A site built from hydrophobic side chains and open stretches of backbone poses a double chemical problem: a binder must supply hydrogen-bond partners for the main chain while fitting its own side chains into the nonpolar spaces alongside. The target here, a putative Nudix/MutT family protein from Actinomycetes, presented such a site to a 66-residue minibinder. All structures were modelled, and every effect on binding was a computed judgement of the modelled interface, with nothing measured.

Target sequence: MYDRAGTGLVVITRAIEPAKGTVALPGGFVDHAEDWRHAVVRELREETGIDAESRDVRLADALSSPDGHLLLFGVLPTRPAAELPSSVPTDETDGRHILREPARLGFPLHTLAVRAWFEGRYQ

Starting binder: MKKRFDEELSEEEYKELKELFKEVVEKAKRNPKNYELFQKQIKGFSEKEKLPFLRNPRLKIAVLFS

This is the structural model for those sequences.
Amino acid sequence: MYDRAGTGLVVITRAIEPAKGTVALPGGFVDHAEDWRHAVVRELREETGIDAESRDVRLADALSSPDGHLLLFGVLPTRPAAELPSSVPTDETDGRHILREPARLGFPLHTLAVRAWFEGRYQ
Amino acid sequence: MKKRFDEELSEEEYKELKELFKEVVEKAKRNPKNYELFQKQIKGFSEKEKLPFLRNPRLKIAVLFS
């Protein structure tokens, strides 16, 4: 997302466990037999109301957690912030916002990816 | 179906998963500690079993949308 304040990442505040009340990247599990790019678009829509095309998703990073999960970080084309729908809180999220500088997120692997993104390592 | 992460795949799905696995390996290698964990996850799986792994239960995604 870009505007007069600069470029930033869409993030959400979690309203449910785990890590309730913390900032996270949109995301979740890939459903059984679901294509991972479709999961990126589905989770983005569910958590932020933003529509995107699965064919536009590219792999930015692949990070493994010690508990045995593999996280695929999907990157979408940058879009103007003015094109986003209005942010409206839901029962499942306390809203979305644009993160404009590195920060500690509720999940360690999200924190690593956000830092790498702001350092220009995913370009 | 009774399987270790494998499922019947269309020719198109198989091609897509092969390409994804190659990309996943390339990204995972960027950090040696990460690659060590990744290798432990896939240790013991055949090449065919590794492809269904990418569609199956320990896979998560996160979105970088700027």
């Amino acid at each position: 997302m870009y505007d007069r304040a600069g470029t930033g990442l869409v993030v959400i505040t979690r309203a449910i466990e785990p890590a309730k009340g913390t900032v996270a990247l949109p995301g979740g599990f890939v459903d059984h037999a679901e294509d991972w790019r479709h999961a990126v678009v589905r989770e983005l829509r569910e958590e932020t109301g933003i529509d995107a095309e699965s064919r536009d998703v590219r792999l930015a990073d692949a990070l493994s957690s010690p508990d045995g999960h593999l996280l695929l970080f999907g990157v979408l084309p940058t879009r103007p912030a003015a094109e986003l729908p209005s942010s409206v809180p839901t029962d499942e999220t306390d809203g979305r916002h644009i993160l404009r500088e590195p920060a500690r997120l509720g999940f360690p692997l999200h924190t690593l990816a956000v830092r790498a993104w702001f350092e220009g390592r995913y370009q | 179906m009774k399987k270790r992460f494998d499922e019947e795949l269309s020719e198109e799905e198989y091609k897509e998963l092969k390409e994804l696995f190659k990309e996943v390996v390339e990204k995972a290698k960027r950090n040696p500690k990460n690659y060590e964990l990744f290798q432990k996850q896939i240790k013991g799986f055949s090449e065919k079993e590794k492809l269904p792994f990418l569609r199956n239960p320990r896979l998560k995604i996160a979105v970088l949308f700027s």

In the starting model, binder residues 59 to 64 formed a strand hydrogen-bonded between two target segments, Pro26 to Val30 and Leu70 to Leu76. The binder's last residues reached the target's Met1, Val10 and Arg79, while its helices lay over the target's Leu59 to Leu72. Each variant was made from the best design so far and compared with it.

Leu59Lys + Phe65Ser gave a worse predicted binder. Both positions kept their backbone hydrogen bonds, but lysine lost side-chain contact with the target's Val30 and Leu70. Serine retained only Val10 from the target pocket that phenylalanine had occupied, which included Met1, Leu44 and Ile50. The loss of nonpolar burial was the likely cost.

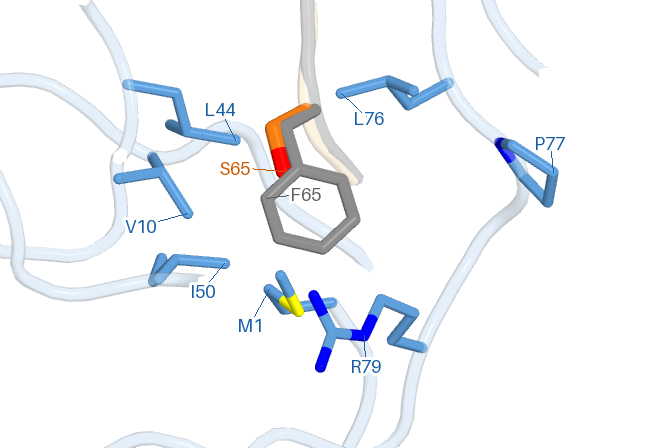
Phe65Ser beside target Met1, Val10, Leu44 and Ile50, with the old side chain gray, the new one orange and target residues blue. Here and below, any dashes link polar atoms that lie close in one sampled model; the discussion ignores those that don't recur across predictions.

Against the target, Val24Ile + Lys27Arg was predicted to perform on par with the starting design, which was retained. Isoleucine firmed up glancing contacts with the target's Ala62 and Leu72. Arginine preserved the positive charge beside target Asp61, trading contact with Ala60 for a hydrogen bond to the Leu59 backbone.

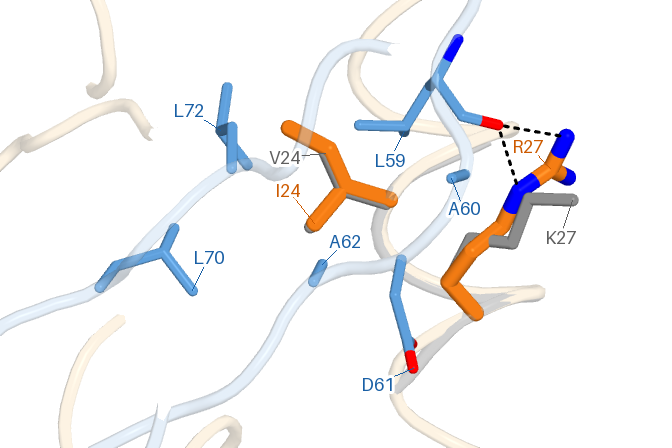
Val24Ile + Lys27Arg with target Leu59 to Ala62, Leu70 and Leu72.

The computed effect of Val24Phe + Asn34Tyr was strongly detrimental. Asn34 had hydrogen-bonded to the backbone of target Ala62 and Ser64. Neither new ring found a steady contact, and the binder shifted, suggesting that its helices could not accommodate this much added bulk in their original position.

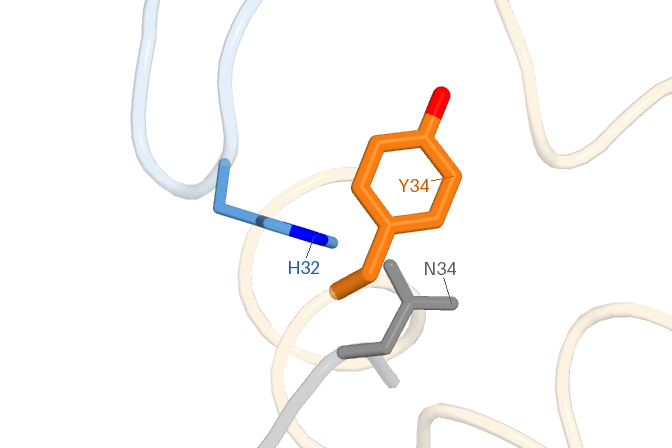
Asn34Tyr and target His32, with the old binder laid onto the new pose.

Phe53Leu + Phe65His + Ser66Ala weakened predicted binding. Leucine lost the contact Phe53 had made with target Leu70, and alanine could not keep the hydrogen bond from Ser66 to target Thr78. Histidine touched the same residues as Phe65, but placed polar nitrogens in a largely hydrophobic pocket. Any of these changes could have contributed.

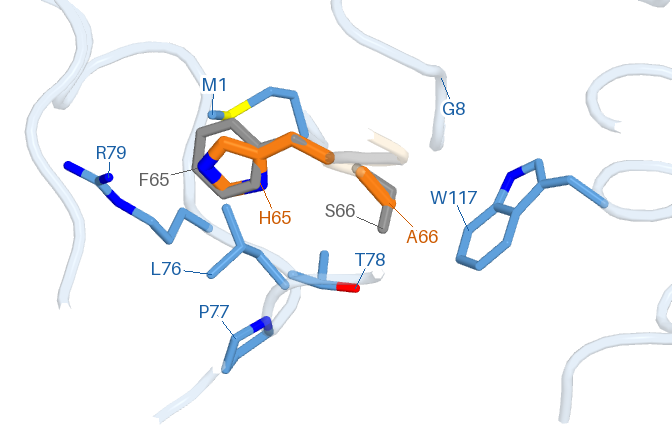
Phe65His + Ser66Ala with target Met1, Leu76, Thr78, Arg79 and Trp117.

Glu7Leu + Phe38Met + Leu59Tyr performed far worse than the starting design in the prediction. The edits removed a hydrogen bond from Glu7 to target His32 and the contact of Phe38 with target Leu70. Tyr59 kept leucine's nonpolar neighbours but lost the backbone bond to target Val30, perhaps because the ring crowded the strand.

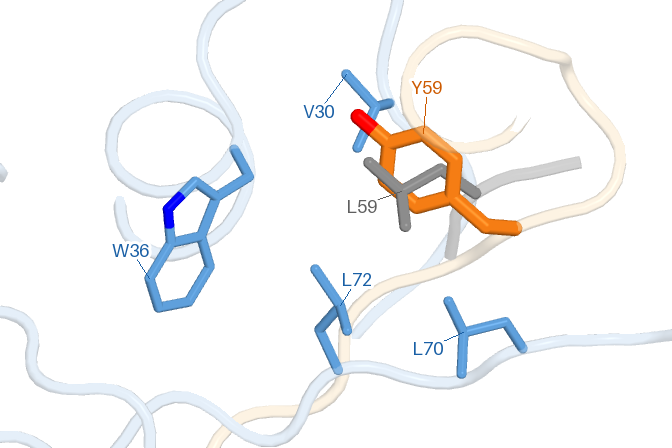
Leu59Tyr among target Val30, Trp36, Leu70 and Leu72.

The effect of Asn56Ser + Phe65Leu on predicted binding was favorable, and this variant became the best design so far. Position 56 only grazed the target before and after. Leu65 gave up contact with target Leu76 and Arg79 but stayed against Met1, Val10, Leu44 and Ile50. An aliphatic side chain may have fitted this pocket more comfortably than a ring, although the edits were not tested separately.

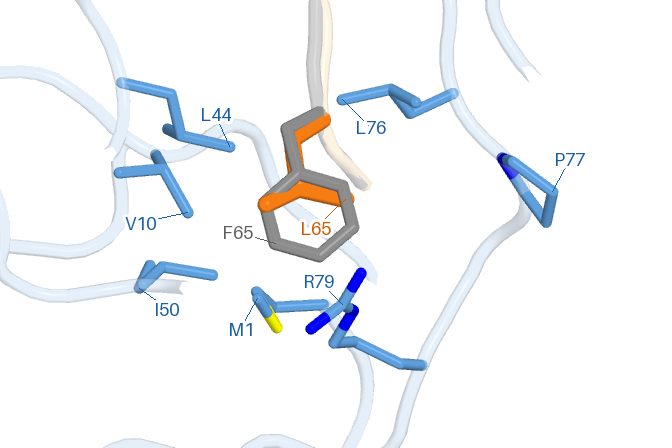
Phe65Leu with target Met1, Val10, Leu44, Ile50, Leu76 and Arg79.

Lys27Glu + Leu54Gln + Ile61Leu produced a much worse modelled binder, with a shifted pose. Glutamate brought negative charge near target Asp61 and lost contact with Ala60 to Ala62, while Leu61 no longer reached target Trp36. Gln54 met target Gly68, but the binder's Arg30 and Asn34 each lost hydrogen bonding to the target backbone. Charge repulsion and altered strand packing were both plausible causes.

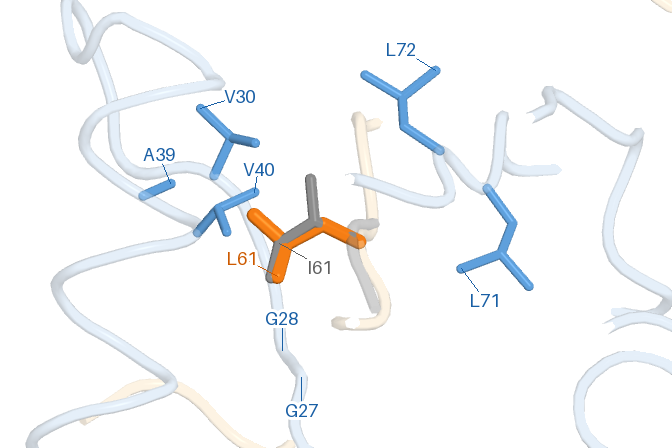
Ile61Leu with target Gly27, Gly28, Val30, Ala39 and Val40.

Leu20Met + Arg58Val was predicted to perform worse than the best design so far. Methionine kept the contact with target Trp36 and added Arg37, while Val58 kept its backbone bond to target Leu70 and gained one to His69. The binder's Gln41 lost its packing against target Gly68, but the contacts offered no clear explanation.

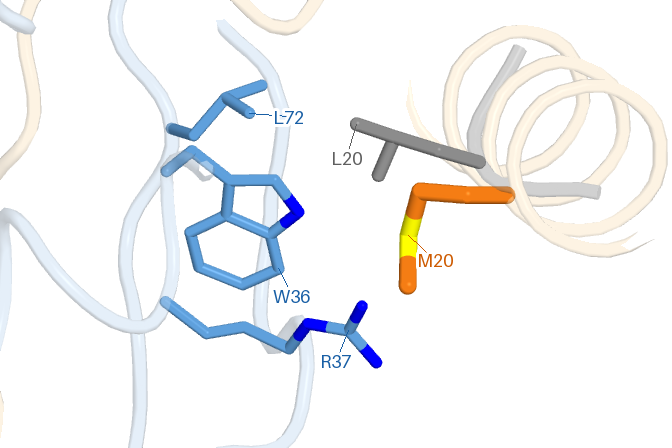
Leu20Met beside target Trp36, Arg37 and Leu72.

The modelled effect of Glu16Tyr + Ala28Glu + Leu64Met was highly unfavorable. Tyrosine removed a like-charge pairing with target Asp35, Glu28 hydrogen-bonded to target Ser64, and Met64 extended leucine's reach to target Phe73, Ala113 and Trp117. These gains did not account for the result, though confining a carboxylate where alanine had been may have carried a desolvation cost.

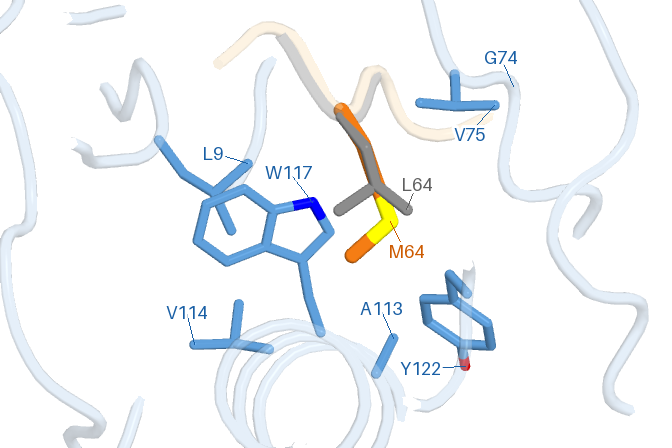
Leu64Met with target Leu9, Val75, Ala113, Trp117 and Tyr122.

Phe53Ile + Leu64Lys yielded a poorer predicted binder. Like leucine before it, isoleucine at position 53 failed to hold target Leu70. Lys64 kept the strand's backbone bonds but left the target's Leu9 and Leu25 for Phe73, Ala113 and Trp117, a nonpolar setting that probably suited its charge poorly.

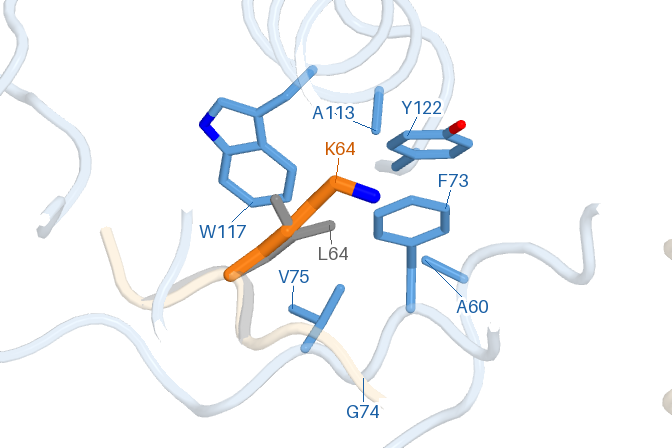
Leu64Lys with target Phe73, Val75, Ala113, Trp117 and Tyr122.

Leu37Arg + Leu64Phe was computed to perform about as well as the best design so far, and was not carried forward. Arginine hydrogen-bonded to the backbone of target Ser64 and reached Ser65 and Pro66. Phenylalanine kept all of leucine's partners and added others, including target Phe73 and Trp117. The pocket apparently had room for a ring, without any net reward.

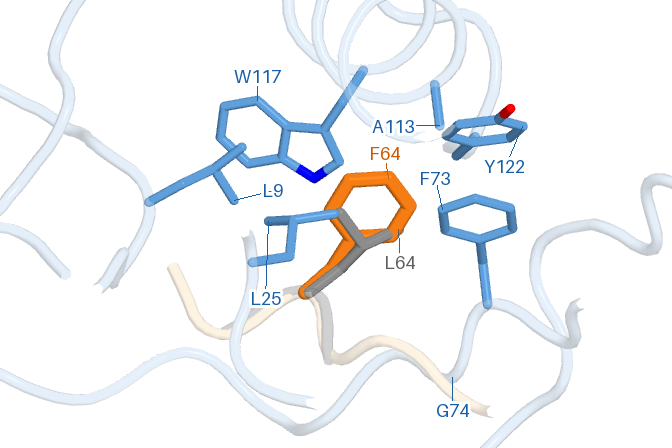
Leu64Phe with target Leu9, Leu25, Phe73, Trp117 and Tyr122.

The predicted effect of Met1Phe + Leu37Tyr was neutral, so neither edit was kept. The binder's first residue went from brushing target Asp35 and His38 to making no steady contact. Tyrosine stayed on target Ser64 and added Pro66, again suggesting that position 37 tolerated quite different side chains.

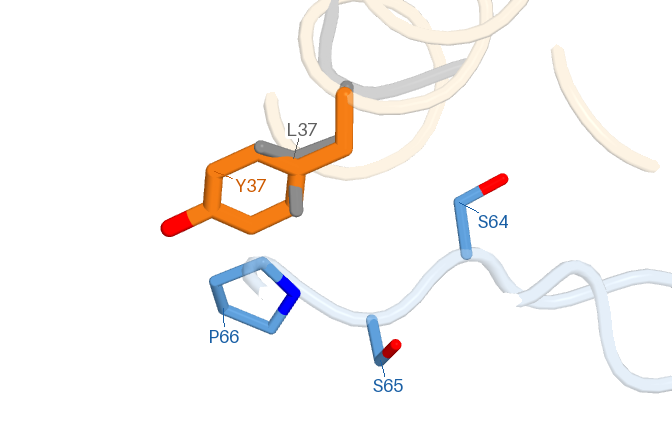
Leu37Tyr beside target Ser64, Ser65 and Pro66.

Asp6Ala + Glu23Lys brought no appreciable change in predicted binding and was set aside. Position 6 had no steady target contact in either form, and position 23 only skimmed target Leu59. Their charges probably mattered little so far toward the margin of the interface.

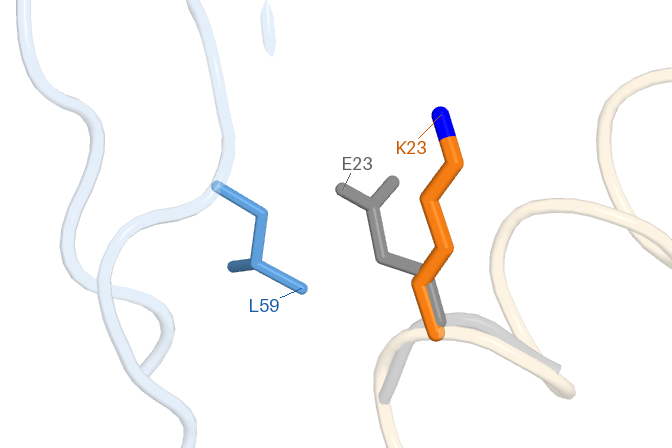
Glu23Lys near target Leu59.

Leu20Trp + Phe38Asn + Ala62Asn fared far worse in the model than the best design so far. The original residues had all made nonpolar contacts: Leu20 with target Trp36, Phe38 with Leu70, and Ala62 with Leu25, Phe73 and His110. The variant could not be placed reliably, so its contacts were unknown. Introducing polar amides at hydrophobic positions was one plausible cause.

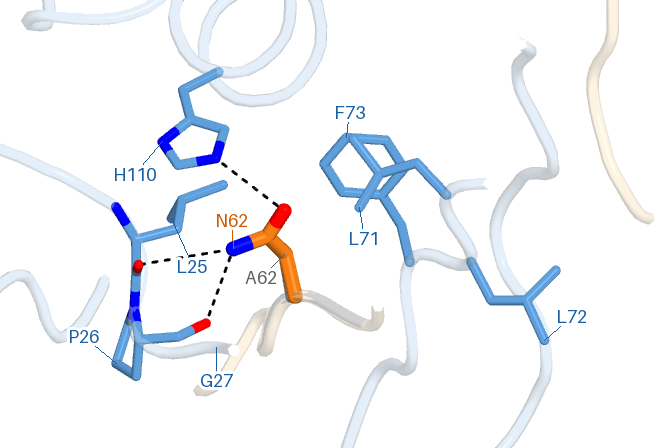
Ala62Asn with target Leu25, Leu71, Phe73 and His110.

The computed effect of Gln41Met + Arg58Tyr + Leu59Val was beneficial, and all three edits were carried forward. Methionine gave up glutamine's hydrogen bonds to target Ser64, Gly68 and His69 but remained against Leu70. Tyr58 kept the backbone bond to that leucine, and Val59 preserved its predecessor's contacts with target Val30, Leu70 and Leu72. The binder's Val24 also settled against target Ala62 and Leu70. Valine's preference for strands and a less polar covering for Leu70 may both have helped, but no edit could be credited alone.

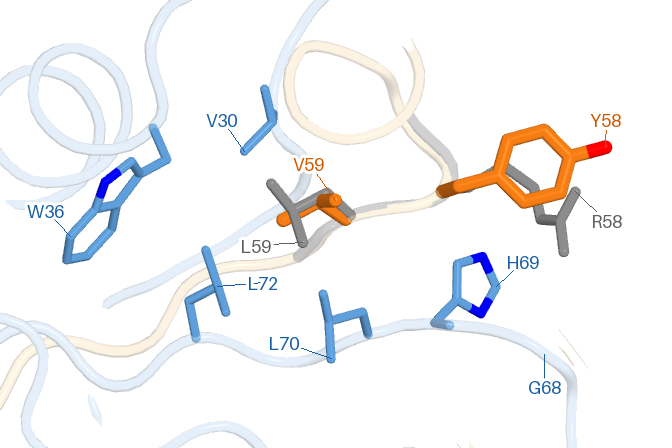
Arg58Tyr + Leu59Val with target Val30, His69, Leu70 and Leu72.

Lys27Gln + Ala62Ile made for a weaker predicted binder. Glutamine removed the positive charge beside target Asp61 and lost contact with Leu59 and Ala60, while the binder's Arg30 lost its hydrogen bond to the latter's backbone. Ile62 added target Leu71 to alanine's contacts, but its branched shape may have fitted awkwardly.

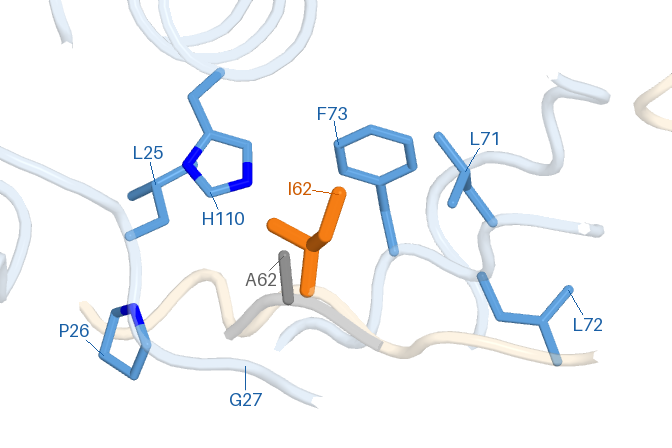
Ala62Ile with target Leu25, Leu71, Phe73 and His110.

Arg55Glu + Ile61Val + Ser66Ala was predicted to fall far below the best design so far. Glu55 lost the backbone bond to target Ala33 and the contact with Glu34, whose charge it now shared. The shorter Val61 no longer reached target Gly27 or Glu43, and Ala66 again forfeited the hydrogen bond to target Thr78. The decline may have reflected these losses together.

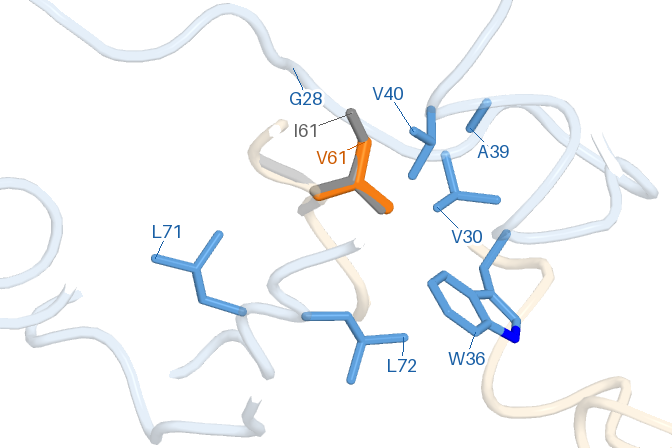
Ile61Val with target Gly28, Val30, Trp36, Ala39 and Val40.

The effect of Ile61Met + Ala62Tyr on modelled binding was roughly neutral, and the pair was not adopted. Methionine lost target Trp36 but kept Gly27, Ala39, Val40 and Glu43 and gained Gly28 and Val30. Tyrosine retained alanine's partners and added target Gly27 and Leu71. With the backbone bonds intact, position 62 could evidently accept a large residue, at least beside a flexible methionine.

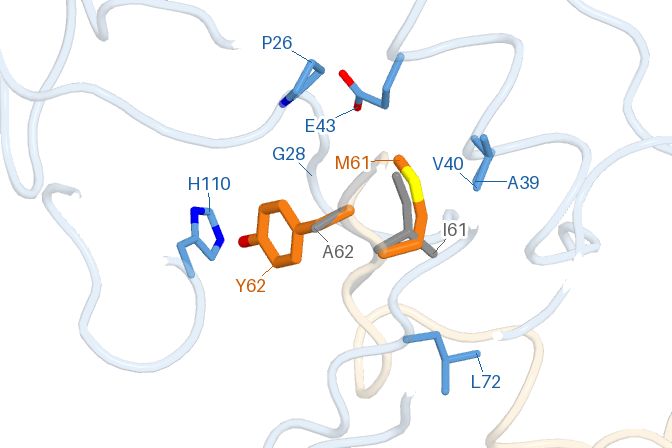
Ile61Met + Ala62Tyr with target Pro26, Gly28, Ala39, Val40, Glu43 and His110.

Phe5Ser + Leu20Tyr + Ala62Met resulted in a worse predicted binder. Serine lost a marginal contact with target His32, Tyr20 kept leucine's contacts with target Trp36 and Leu72, and Met62 added target Gly27. The binder's Val24 moved from target Ala62 to Leu72, but these small changes left the decline unexplained.

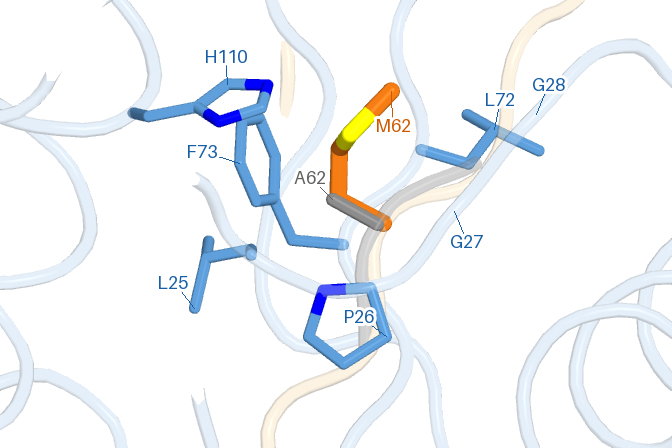
Ala62Met with target Leu25, Gly27, Phe73 and His110.

The best design overall therefore carried Gln41Met + Asn56Ser + Arg58Tyr + Leu59Val + Phe65Leu. Its interface was modelled with confidence, and it was predicted to bind far better than the starting design.

Final binder: MKKRFDEELSEEEYKELKELFKEVVEKAKRNPKNYELFQKMIKGFSEKEKLPFLRSPYVKIAVLLS

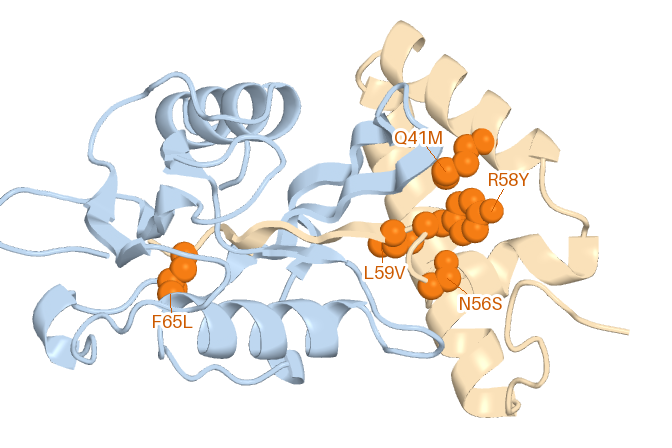
The final complex, with the target pale blue, the binder pale orange and the side chains that differ from the start shown as orange spheres.

Taken together, the predictions favored a binder strand with intact backbone pairing on both sides and well-fitted nonpolar side chains. That meant valine at binder position 59, isoleucine at 61, alanine at 62, leucine or phenylalanine at 64 and leucine at 65, with methionine at 61 and tyrosine at 62 tolerated as a pair. Around the strand, they favored the binder's Leu20 against target Trp36, and Phe38, Met41 and Phe53 over target Leu70. The favored polar groups were a positive side chain at 27 near target Asp61, Asn34 against the target backbone, Arg55 beside target Glu34 and Ser66 at target Thr78. Binder positions 1, 6, 23 and 37 appeared permissive.

Because edits were always tested in combination, the warnings remained inferences. The predictions argued against polar or charged side chains in the pockets around binder positions 59, 64 and 65, against acids at 27 and 55, and against rings at 24 and 34 together or at 59. Additional contacts alone did not ensure better predicted binding, and designs fared best when side chains suited their pockets while preserving the backbone hydrogen bonds.